The target is a DUF4258 domain-containing protein from Vogesella sp. EB.

Target sequence: MIISSPHALANHPLVPHAWQRMQQRGIPPELVEQVLRYGRVIYARGLQFRVIGRKEVDFFASRGINLRAAEGVHVLVQADGSVLTTYRNHNLRAIRPCKRKHAMHH

Starting nanobody, numbered sequentially along the chain: QVQLQESGGGLVEAGGSLRLSCLGSGLVSSLYSMGWFRQAPGKEREFVASIGWANGVTNYADSVKGRFTISRDNAKNTVYLQMSSLKPEDTAVYYCAGNRVGRPKVWGQGTQVTVSS

Co-folded model of the target and the binder:
């Protein structure tokens, strides 16, 4: 019996310091998850950001998903899909989103 | 709780193709993205590819761009890695991983891929 599964090691209690800091900054994990699932992708300065803007709020509201609290939250995503950091929009004026369209026609 | 199970590994000749599958079970909805990592003997585990569960956004390591394609089937809770133009340096244990907010990644047990010359 050499090693159990990575699941056992991944549940070690020391891991989620970043999650605790996001809560202390008033960005609870539920909002970060909404941005990661429903946010548009913006490429800026060689980085990938996920963001929920008014368009996403309106689009998903018609589908019963309320994203208003996540409006303006930005999530910086690493190549492996994990979160590097997150901000609210009023503190990110220096980072300009690419003008990338999300689904417009069907 | 979420569990991931890889399949599809094996021995393949250089230049060949192989398709890996990663089946998620349990609370798969807790994952916002899934992907693949690999680890060759004596080396650190390295990122290969990822896909966003809801939005389908993909990312690839430079070493596999143009040769590997990640895809998903949400109805089957499954992510695939289609590997083409395989090289001996692609030999590794391939791990499926899932990302959760504020918690460590979920890992599968791994599947061996061996590319012979």
């Amino acid at each position: 019996m050499i090693i159990s599964s990575p699941h056992a090691l991944a549940n070690h209690p020391l891991v989620p310091h970043a999650w605790q800091r996001m809560q202390q900054r008033g960005i609870p994990p539920e909002l970060v998850e909404q941005v990661l699932r429903y946010g548009r992708v913006i490429y800026a300065r060689g980085l990938q950001f996920r963001v929920i803007g008014r368009k996403e709020v309106d689009f998903f509201a018609s589908r019963g998903i309320n994203l208003r609290a996540a409006e303006g939250v930005h999530v910086l995503v690493q190549a492996d899909g994990s979160v590097l950091t997150t901000y609210r929009n009023h503190n990110l004026r220096a980072i300009r989103p690419c003008k990338r369209k999300h689904a417009m026609h069907h | 709780q979420v569990q991931l199970q890889e399949s599809g590994g094996g021995l393949v000749e250089a230049g060949g193709s192989l398709r890996l599958s990663c089946l998620g079970s349990g609370l798969v909805s807790s994952l916002y993205s899934m992907g693949w990592f690999r680890q060759a003997p004596g080396k650190e585990r390295e990122f290969v590819a990822s896909i966003g569960w809801a939005n389908g956004v993909t990312n690839y390591a430079d070493s596999v761009k143009g040769r590997f394609t990640i895809s998903r089937d949400n109805a089957k809770n499954t992510v695939y890695l289609q590997m083409s133009s395989l090289k001996p340096e692609d030999t590794a244990v391939y791990y499926c991983a899932g990302n959760r907010v504020g918690r460590p990644k979920v890992w599968g047990q791994g599947t061996q891929v061996t590319v012979s010359s």

All structures and outcomes here come from computer prediction rather than measurement, and real binding may differ.

What happens to binding when the nanobody gets the swaps G102V and P104I?

Result: It likely goes down. In the starting design, these CDR3 residues only graze the target's W19 and V15. Both swaps add greasy bulk and change the loop's flexibility, but the candidate cannot be placed reliably on the target, so the cause is unclear. The starting design remains the template, the best so far and the base for the next candidate.

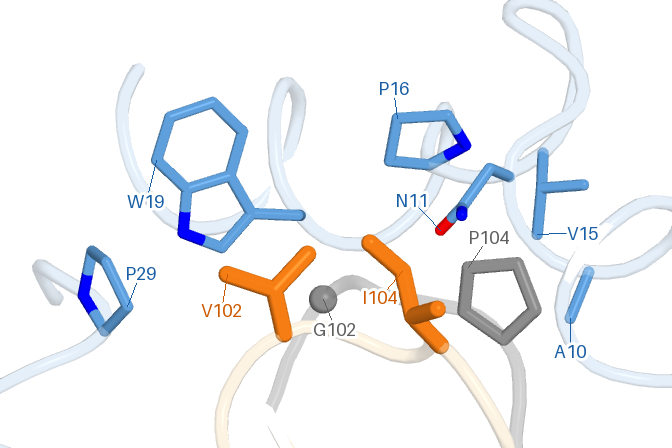
G102V and P104I on the template's pose near target V15 and W19, with old side chains gray, new ones orange and target residues blue. Throughout, dashed lines are the polar contacts of just the one model drawn; the text goes by what most predictions agree on, which may be fewer bonds.

Do S29R, S50N and G102F leave the binder's affinity intact?

Result: No, predicted affinity actually increases greatly. In CDR3, F102 lays a ring against the target's helical P29 and V32, where glycine had no side chain to offer. In CDR2, position 50 trades a hydrogen bond to the backbone of target A79 for contact with D80. In CDR1, position 29 loses its backbone hydrogen bond to target R37. The new hydrophobic contact is a plausible source of the gain, though no swap is tested alone. All three enter the template.

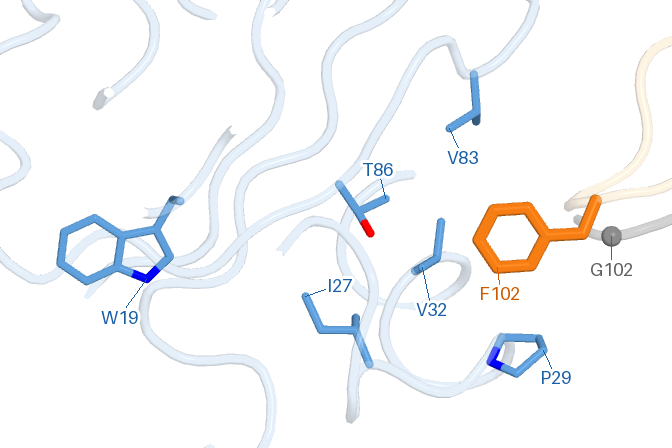
G102F with target W19, P29 and V32.

True or false: compared with the template, N59M, N99T and F102W change binding very little.

Result: False; predicted binding deteriorates sharply. The template's N99, in CDR3, hydrogen-bonds to the backbone of target D80 and rests against G81 and S82, while N59, in CDR2, brushes Q48 and A79. Threonine may be too short for that bond, or tryptophan too large for F102's place, but no dependable pose emerges to check.

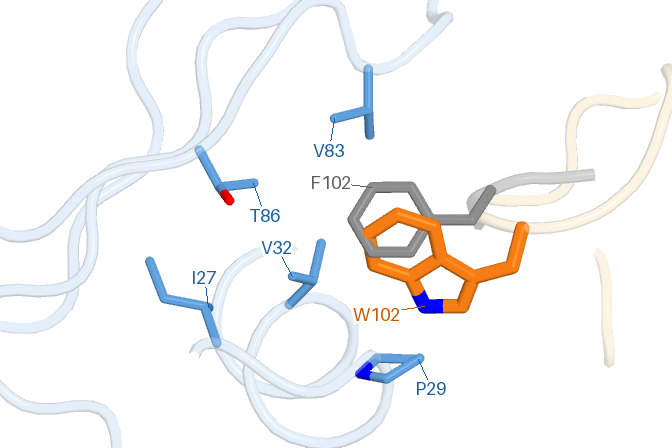
F102W on the template's pose, near target P29 and V32.

Should I expect Y32L with F102I to leave binding intact, or change it?

Result: Change it, much for the worse, by prediction. The template's Y32, in CDR1, leans on target L36 and G81 and hydrogen-bonds to the backbone of G81 and V83. Leucine has no hydroxyl for such bonds, and isoleucine lacks F102's flat face. The candidate's placement is uncertain, leaving either loss a possible cause.

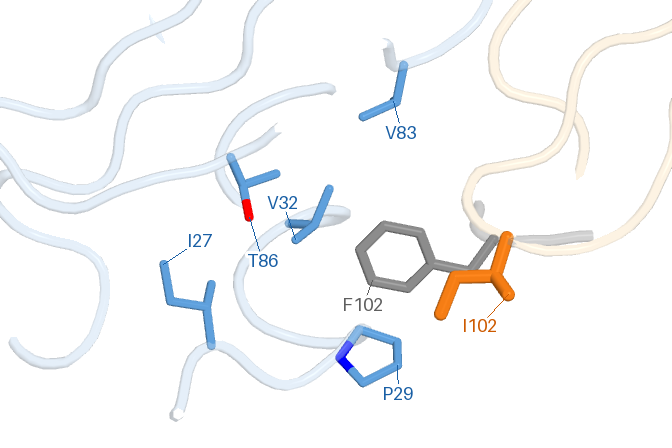
F102I on the template's pose, beside target P29, V32 and V83.

Is the Y32W, S33P candidate worse at binding than the template?

Result: Yes, it is predicted to be far worse. Tryptophan brings a larger ring to Y32's spot by target L36, and proline constrains CDR1 where serine skimmed target G81. Crowding or a distorted loop could be responsible, though the modelled complex is too uncertain to say.

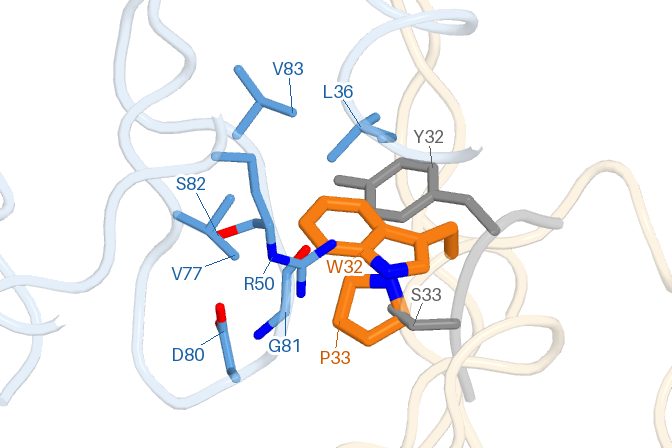
Y32W and S33P on the template's pose, near target L36, G81 and V83.

Would you keep or drop the candidate with Y32D, N50V and F102V?

Result: Drop it; predicted binding suffers badly. The binder shifts position. D32 still meets target L36 but loses tyrosine's hydrogen bonds, and a charge is a poor partner for leucine. V50 touches target D80 and G81, while V102 touches W19 and P29 but lets go of V32. The new contacts apparently cannot make up for what is lost.

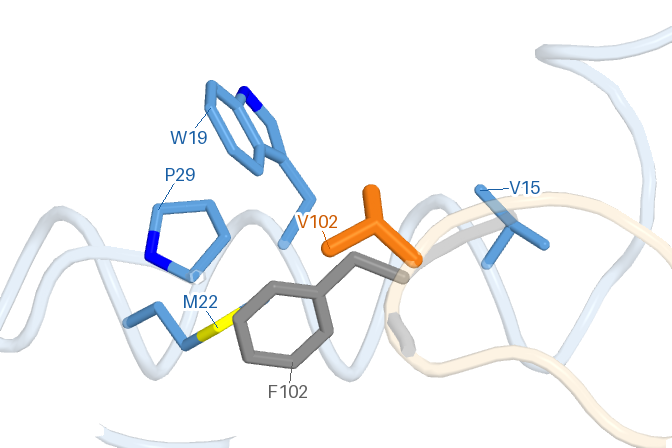
F102V near target W19 and P29, with the old binder laid onto the new pose.

What happens to binding in the N55D, F102Y candidate?

Result: It likely goes down a long way, and no clear pose is found. N55, in CDR2, only grazes target L36 and R50, so aspartate adds a charge at the margin. Tyrosine brings a hydroxyl to F102's nonpolar surroundings, where burying it could be costly.

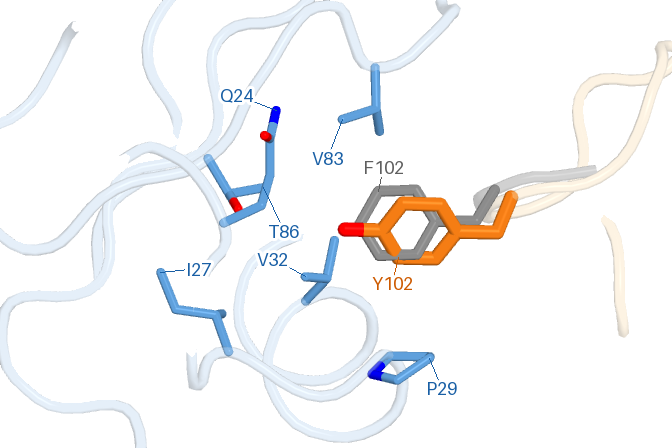
F102Y on the template's pose, near target I27, P29 and V32.

Do Y32T and V101T leave affinity intact?

Result: No, predicted affinity drops steeply. T32 keeps contact with target L36 but loses the bonds to G81 and V83. In CDR3, T101 meets target P29 and V32 just as valine did, but with a hydroxyl in place of a methyl, probably a poorer match for that greasy surface. A new hydrogen bond from the binder's K105 to target S82 does not compensate.

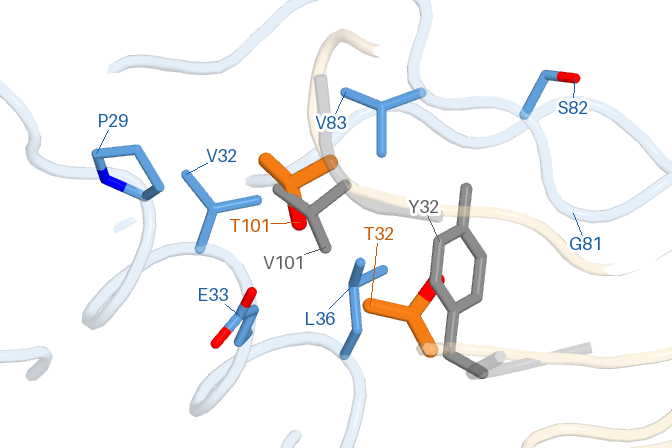
V101T and Y32T with target P29, V32, L36 and G81.

True or false: T58Q with F102Y changes binding very little.

Result: False; binding is expected to deteriorate severely. T58, in CDR2, has no lasting target contact to lose, and the candidate has no trustworthy pose. F102Y has now fared badly with two different partners, which casts suspicion on its hydroxyl without proving the case.

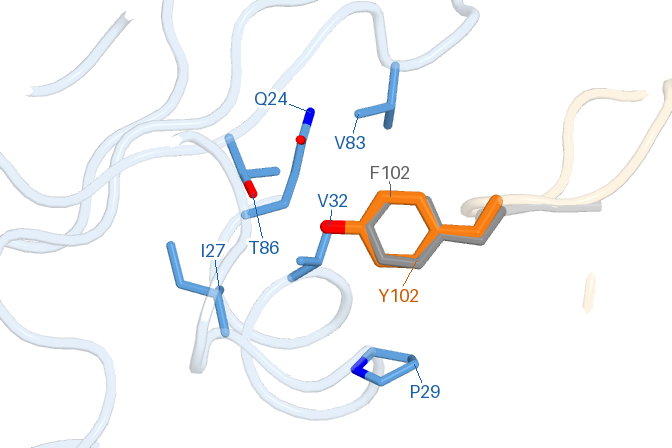
F102Y on the template's pose, with target Q24, P29 and V32.

Should I expect N50E and N55T to leave binding intact, or change it?

Result: Change it, with a large predicted loss. The binder's N50 sits against target D80, so glutamate would put two negative charges together. Repulsion seems likelier to matter than the lightly engaged position 55, although the candidate's position on the target is unresolved.

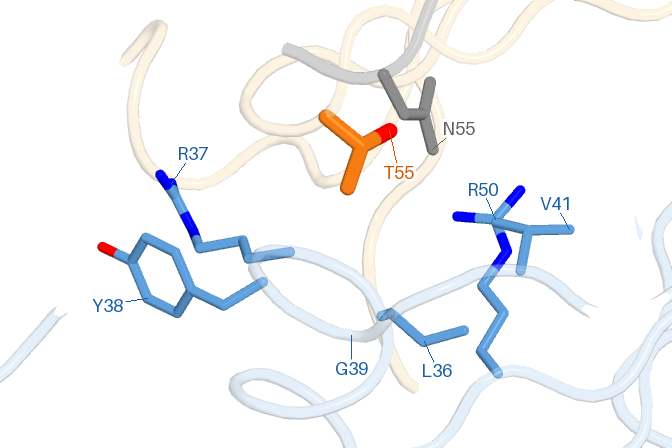
N55T near target L36, R37 and R50.

Is the Y32L, F102K candidate worse at binding than the template?

Result: Yes, far worse in the prediction, with no reliable placement. Leucine again gives up Y32's hydrogen bonds, and lysine brings a charge to the spot where F102 covers target P29 and V32. Neither residue could readily pair with that charge.

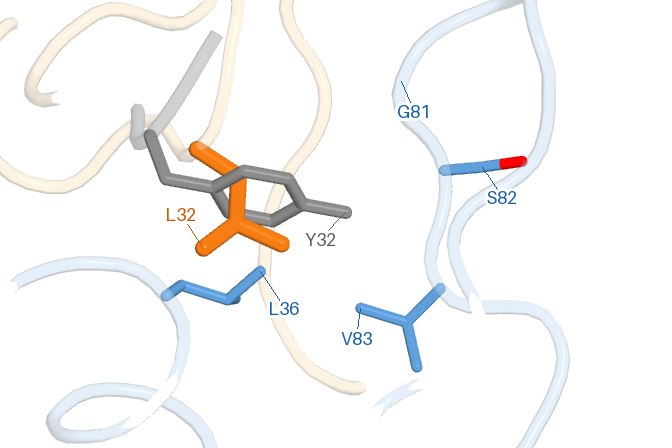
Y32L on the template's pose, beside target L36, G81 and V83.

Would you keep or drop N59D with N99I?

Result: Drop it; modelled binding suffers heavily. Isoleucine's side chain cannot replace N99's hydrogen bond to the backbone of target D80, and D59 adds negative charge near the same acidic loop. Both explanations are tentative, since the complex is poorly defined.

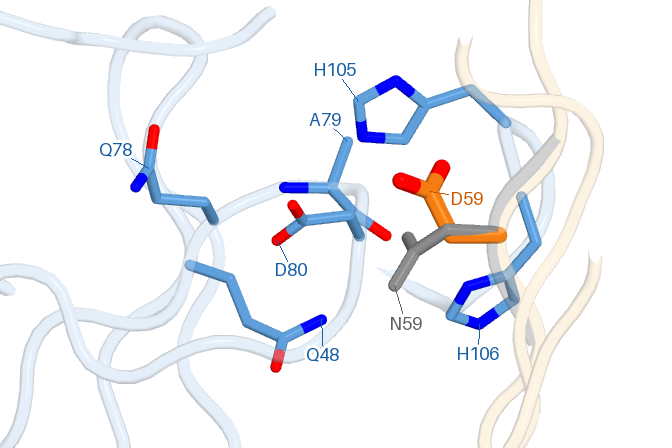
N59D on the template's pose, near target Q48, A79 and D80.

What happens to binding with A54G and N55L?

Result: It likely goes up. Alanine had no consistent contact, and asparagine only brushed target L36 and R50. Now G54 just reaches target R37, while L55 forms a backbone-to-backbone hydrogen bond with R37 and rests against Y38. Glycine's flexibility may let CDR2 settle closer, giving leucine a surface to cover. Both swaps join the template.

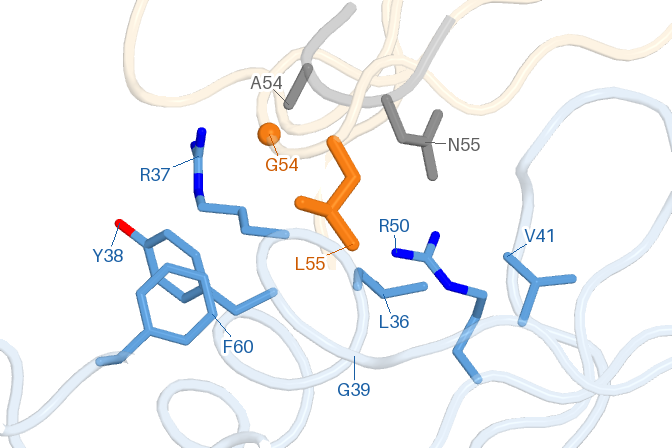
N55L and A54G with target R37, Y38 and V41.

Do Y32M and W53V leave affinity intact?

Result: No, affinity is actually predicted to increase. The binder repositions, and M32 lies along target E33 and L36, giving up tyrosine's contacts with R37 and G81. In CDR2, V53 sits against target R37, which tryptophan only grazed. The binder's N99 gains contact with target G81, but L31 and L55 lose their backbone bonds to R37, and L55 leaves Y38. A flexible methionine and a compact valine may fit the helix better together, though the contacts alone do not explain the net gain. This becomes the template.

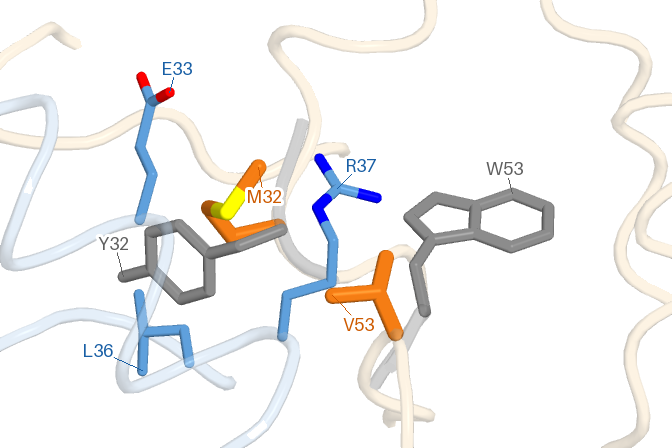
Y32M and W53V by target E33, L36 and R37, with the old binder laid onto the new pose.

True or false: R29Q, V53Q and R103F change binding very little.

Result: False; predicted binding falls sharply. In the template, R29 has a backbone hydrogen bond to target R37, with their positive charges close together. Q29 keeps that bond, removes the like charge and adds another hydrogen bond. Yet the pose shifts, Q53 only skims target L36 and R37, and the binder's V101 loses P29 and E33. CDR3 position 103 makes no firm contact either way. The lost packing seems to outweigh the polar gain.

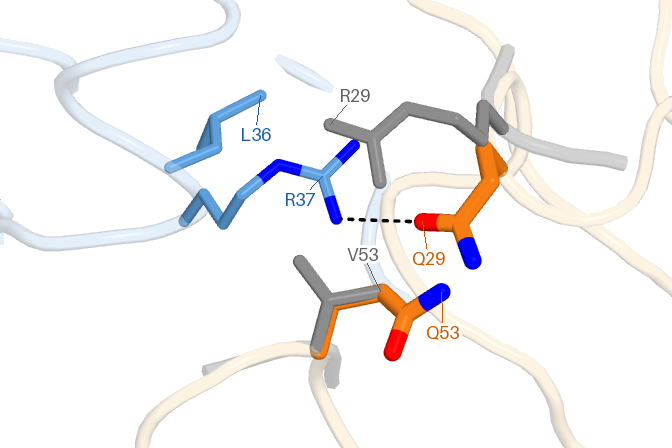
R29Q and V53Q with target L36 and R37.

Should I expect M32Y and N50S to leave binding intact, or change it?

Result: Change it, greatly for the worse, according to the prediction. Both swaps restore starting residues, replacing M32 against target E33 and L36 and N50 against D80. No convincing pose emerges. Tyrosine served earlier templates, so it may not suit the remodelled CDR2, or the shorter serine may be the problem.

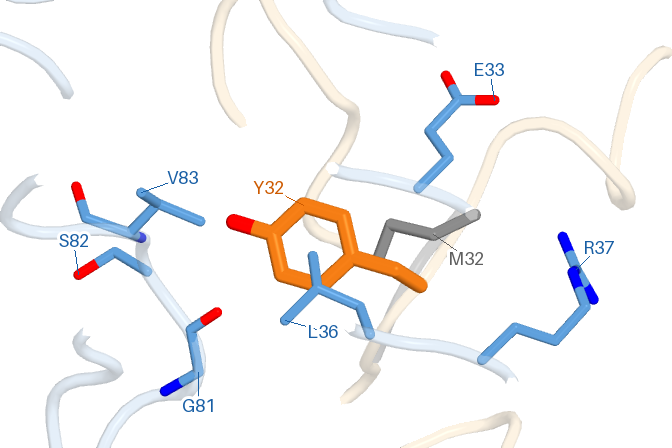
M32Y on the template's pose, near target E33, L36 and G81.

Is the R29D, P104Y candidate worse at binding than the template?

Result: Yes, it is computed to be much worse. Aspartate could in principle attract target R37, but the other swap removes a proline that rests on target L14 and may hold CDR3 in shape. With the binder's placement uncertain, the effects cannot be separated.

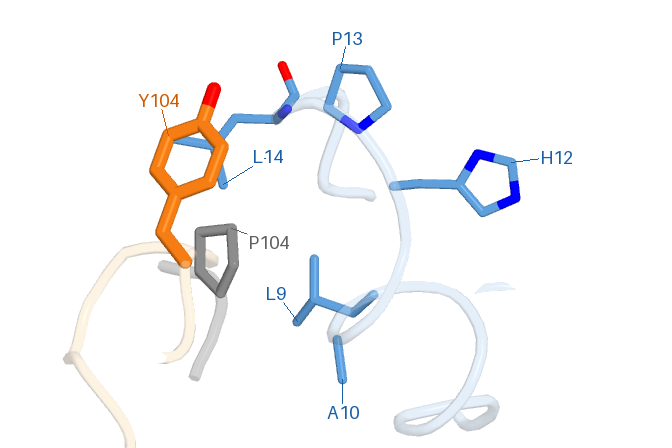
P104Y on the template's pose, near target H12, P13 and L14.

Would you keep or drop S33R, G54N and L55P?

Result: Drop it; binding is expected to suffer greatly. The template's S33 lightly touches target D80 and G81, while G54 and L55 skim the region around R37. Arginine adds considerable bulk, and the other swaps restrict CDR2's backbone. The pose is too uncertain to show which matters.

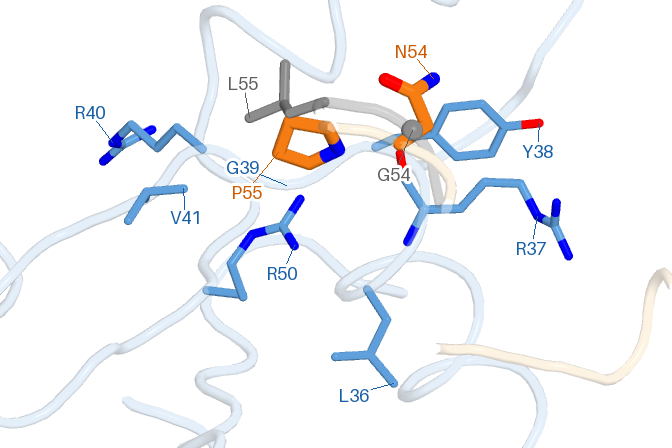
L55P and G54N on the template's pose, near target R37, G39 and V41.

What happens to binding with R29S and L55N?

Result: It likely goes down. Both are returns to starting residues. S29 keeps the backbone bond to target R37, and N55, like leucine, makes only glancing contacts. However, the pose shifts and the binder's V53 loses its hold on R37, suggesting that the reverted positions help seat their neighbors. The template stays.

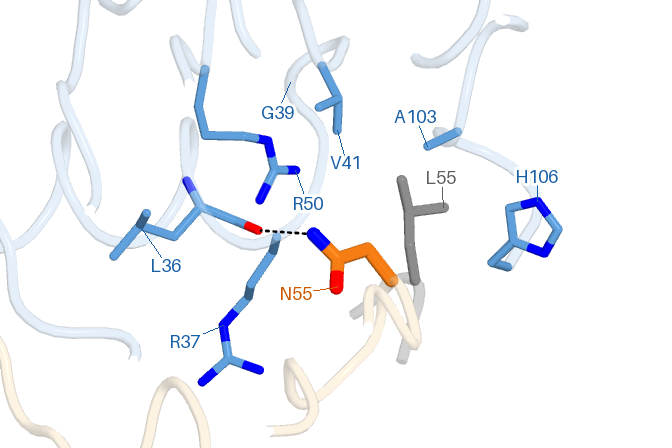
L55N near target L36, R37 and R50.

The best design overall carries S29R, Y32M, S50N, W53V, A54G, N55L and G102F. Its modelled interface is confident, and it is predicted to bind far better than the start.

Final sequence: QVQLQESGGGLVEAGGSLRLSCLGSGLVRSLMSMGWFRQAPGKEREFVANIGVGLGVTNYADSVKGRFTISRDNAKNTVYLQMSSLKPEDTAVYYCAGNRVFRPKVWGQGTQVTVSS

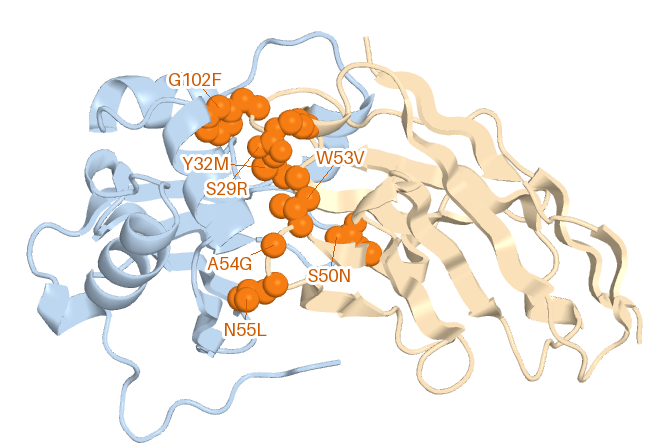
The final complex, with the target pale blue, the binder pale orange and side chains that differ from the start as orange spheres.

The predictions favor nonpolar cover for the target's helices. Binder F102 meets A18, W19, M22, P29 and V32, with V101 alongside on P29, V32 and E33, and P104 on the nearby loop residue L14. A flexible M32 against target E33 and L36 works in combination with a compact V53 against R37. Binder R29 bonds to R37 through the backbone, and G54 with L55 is the favored CDR2 pairing.

At the target's loop from A79 to G81, the predictions favor neutral amides at binder positions 50, 59 and 99, the last two bonding to its backbone. Framework F37 and F47 flank target D80, and K105 forms a salt bridge with it, though these three binder residues are never varied.

They disfavor acidic residues near target D80, polar replacements at binder positions 53 and 101, new prolines in CDR1 or CDR2, and every alternative tried for F102. Because the swaps always come in groups, these preferences are firmer for the combinations than for any single residue.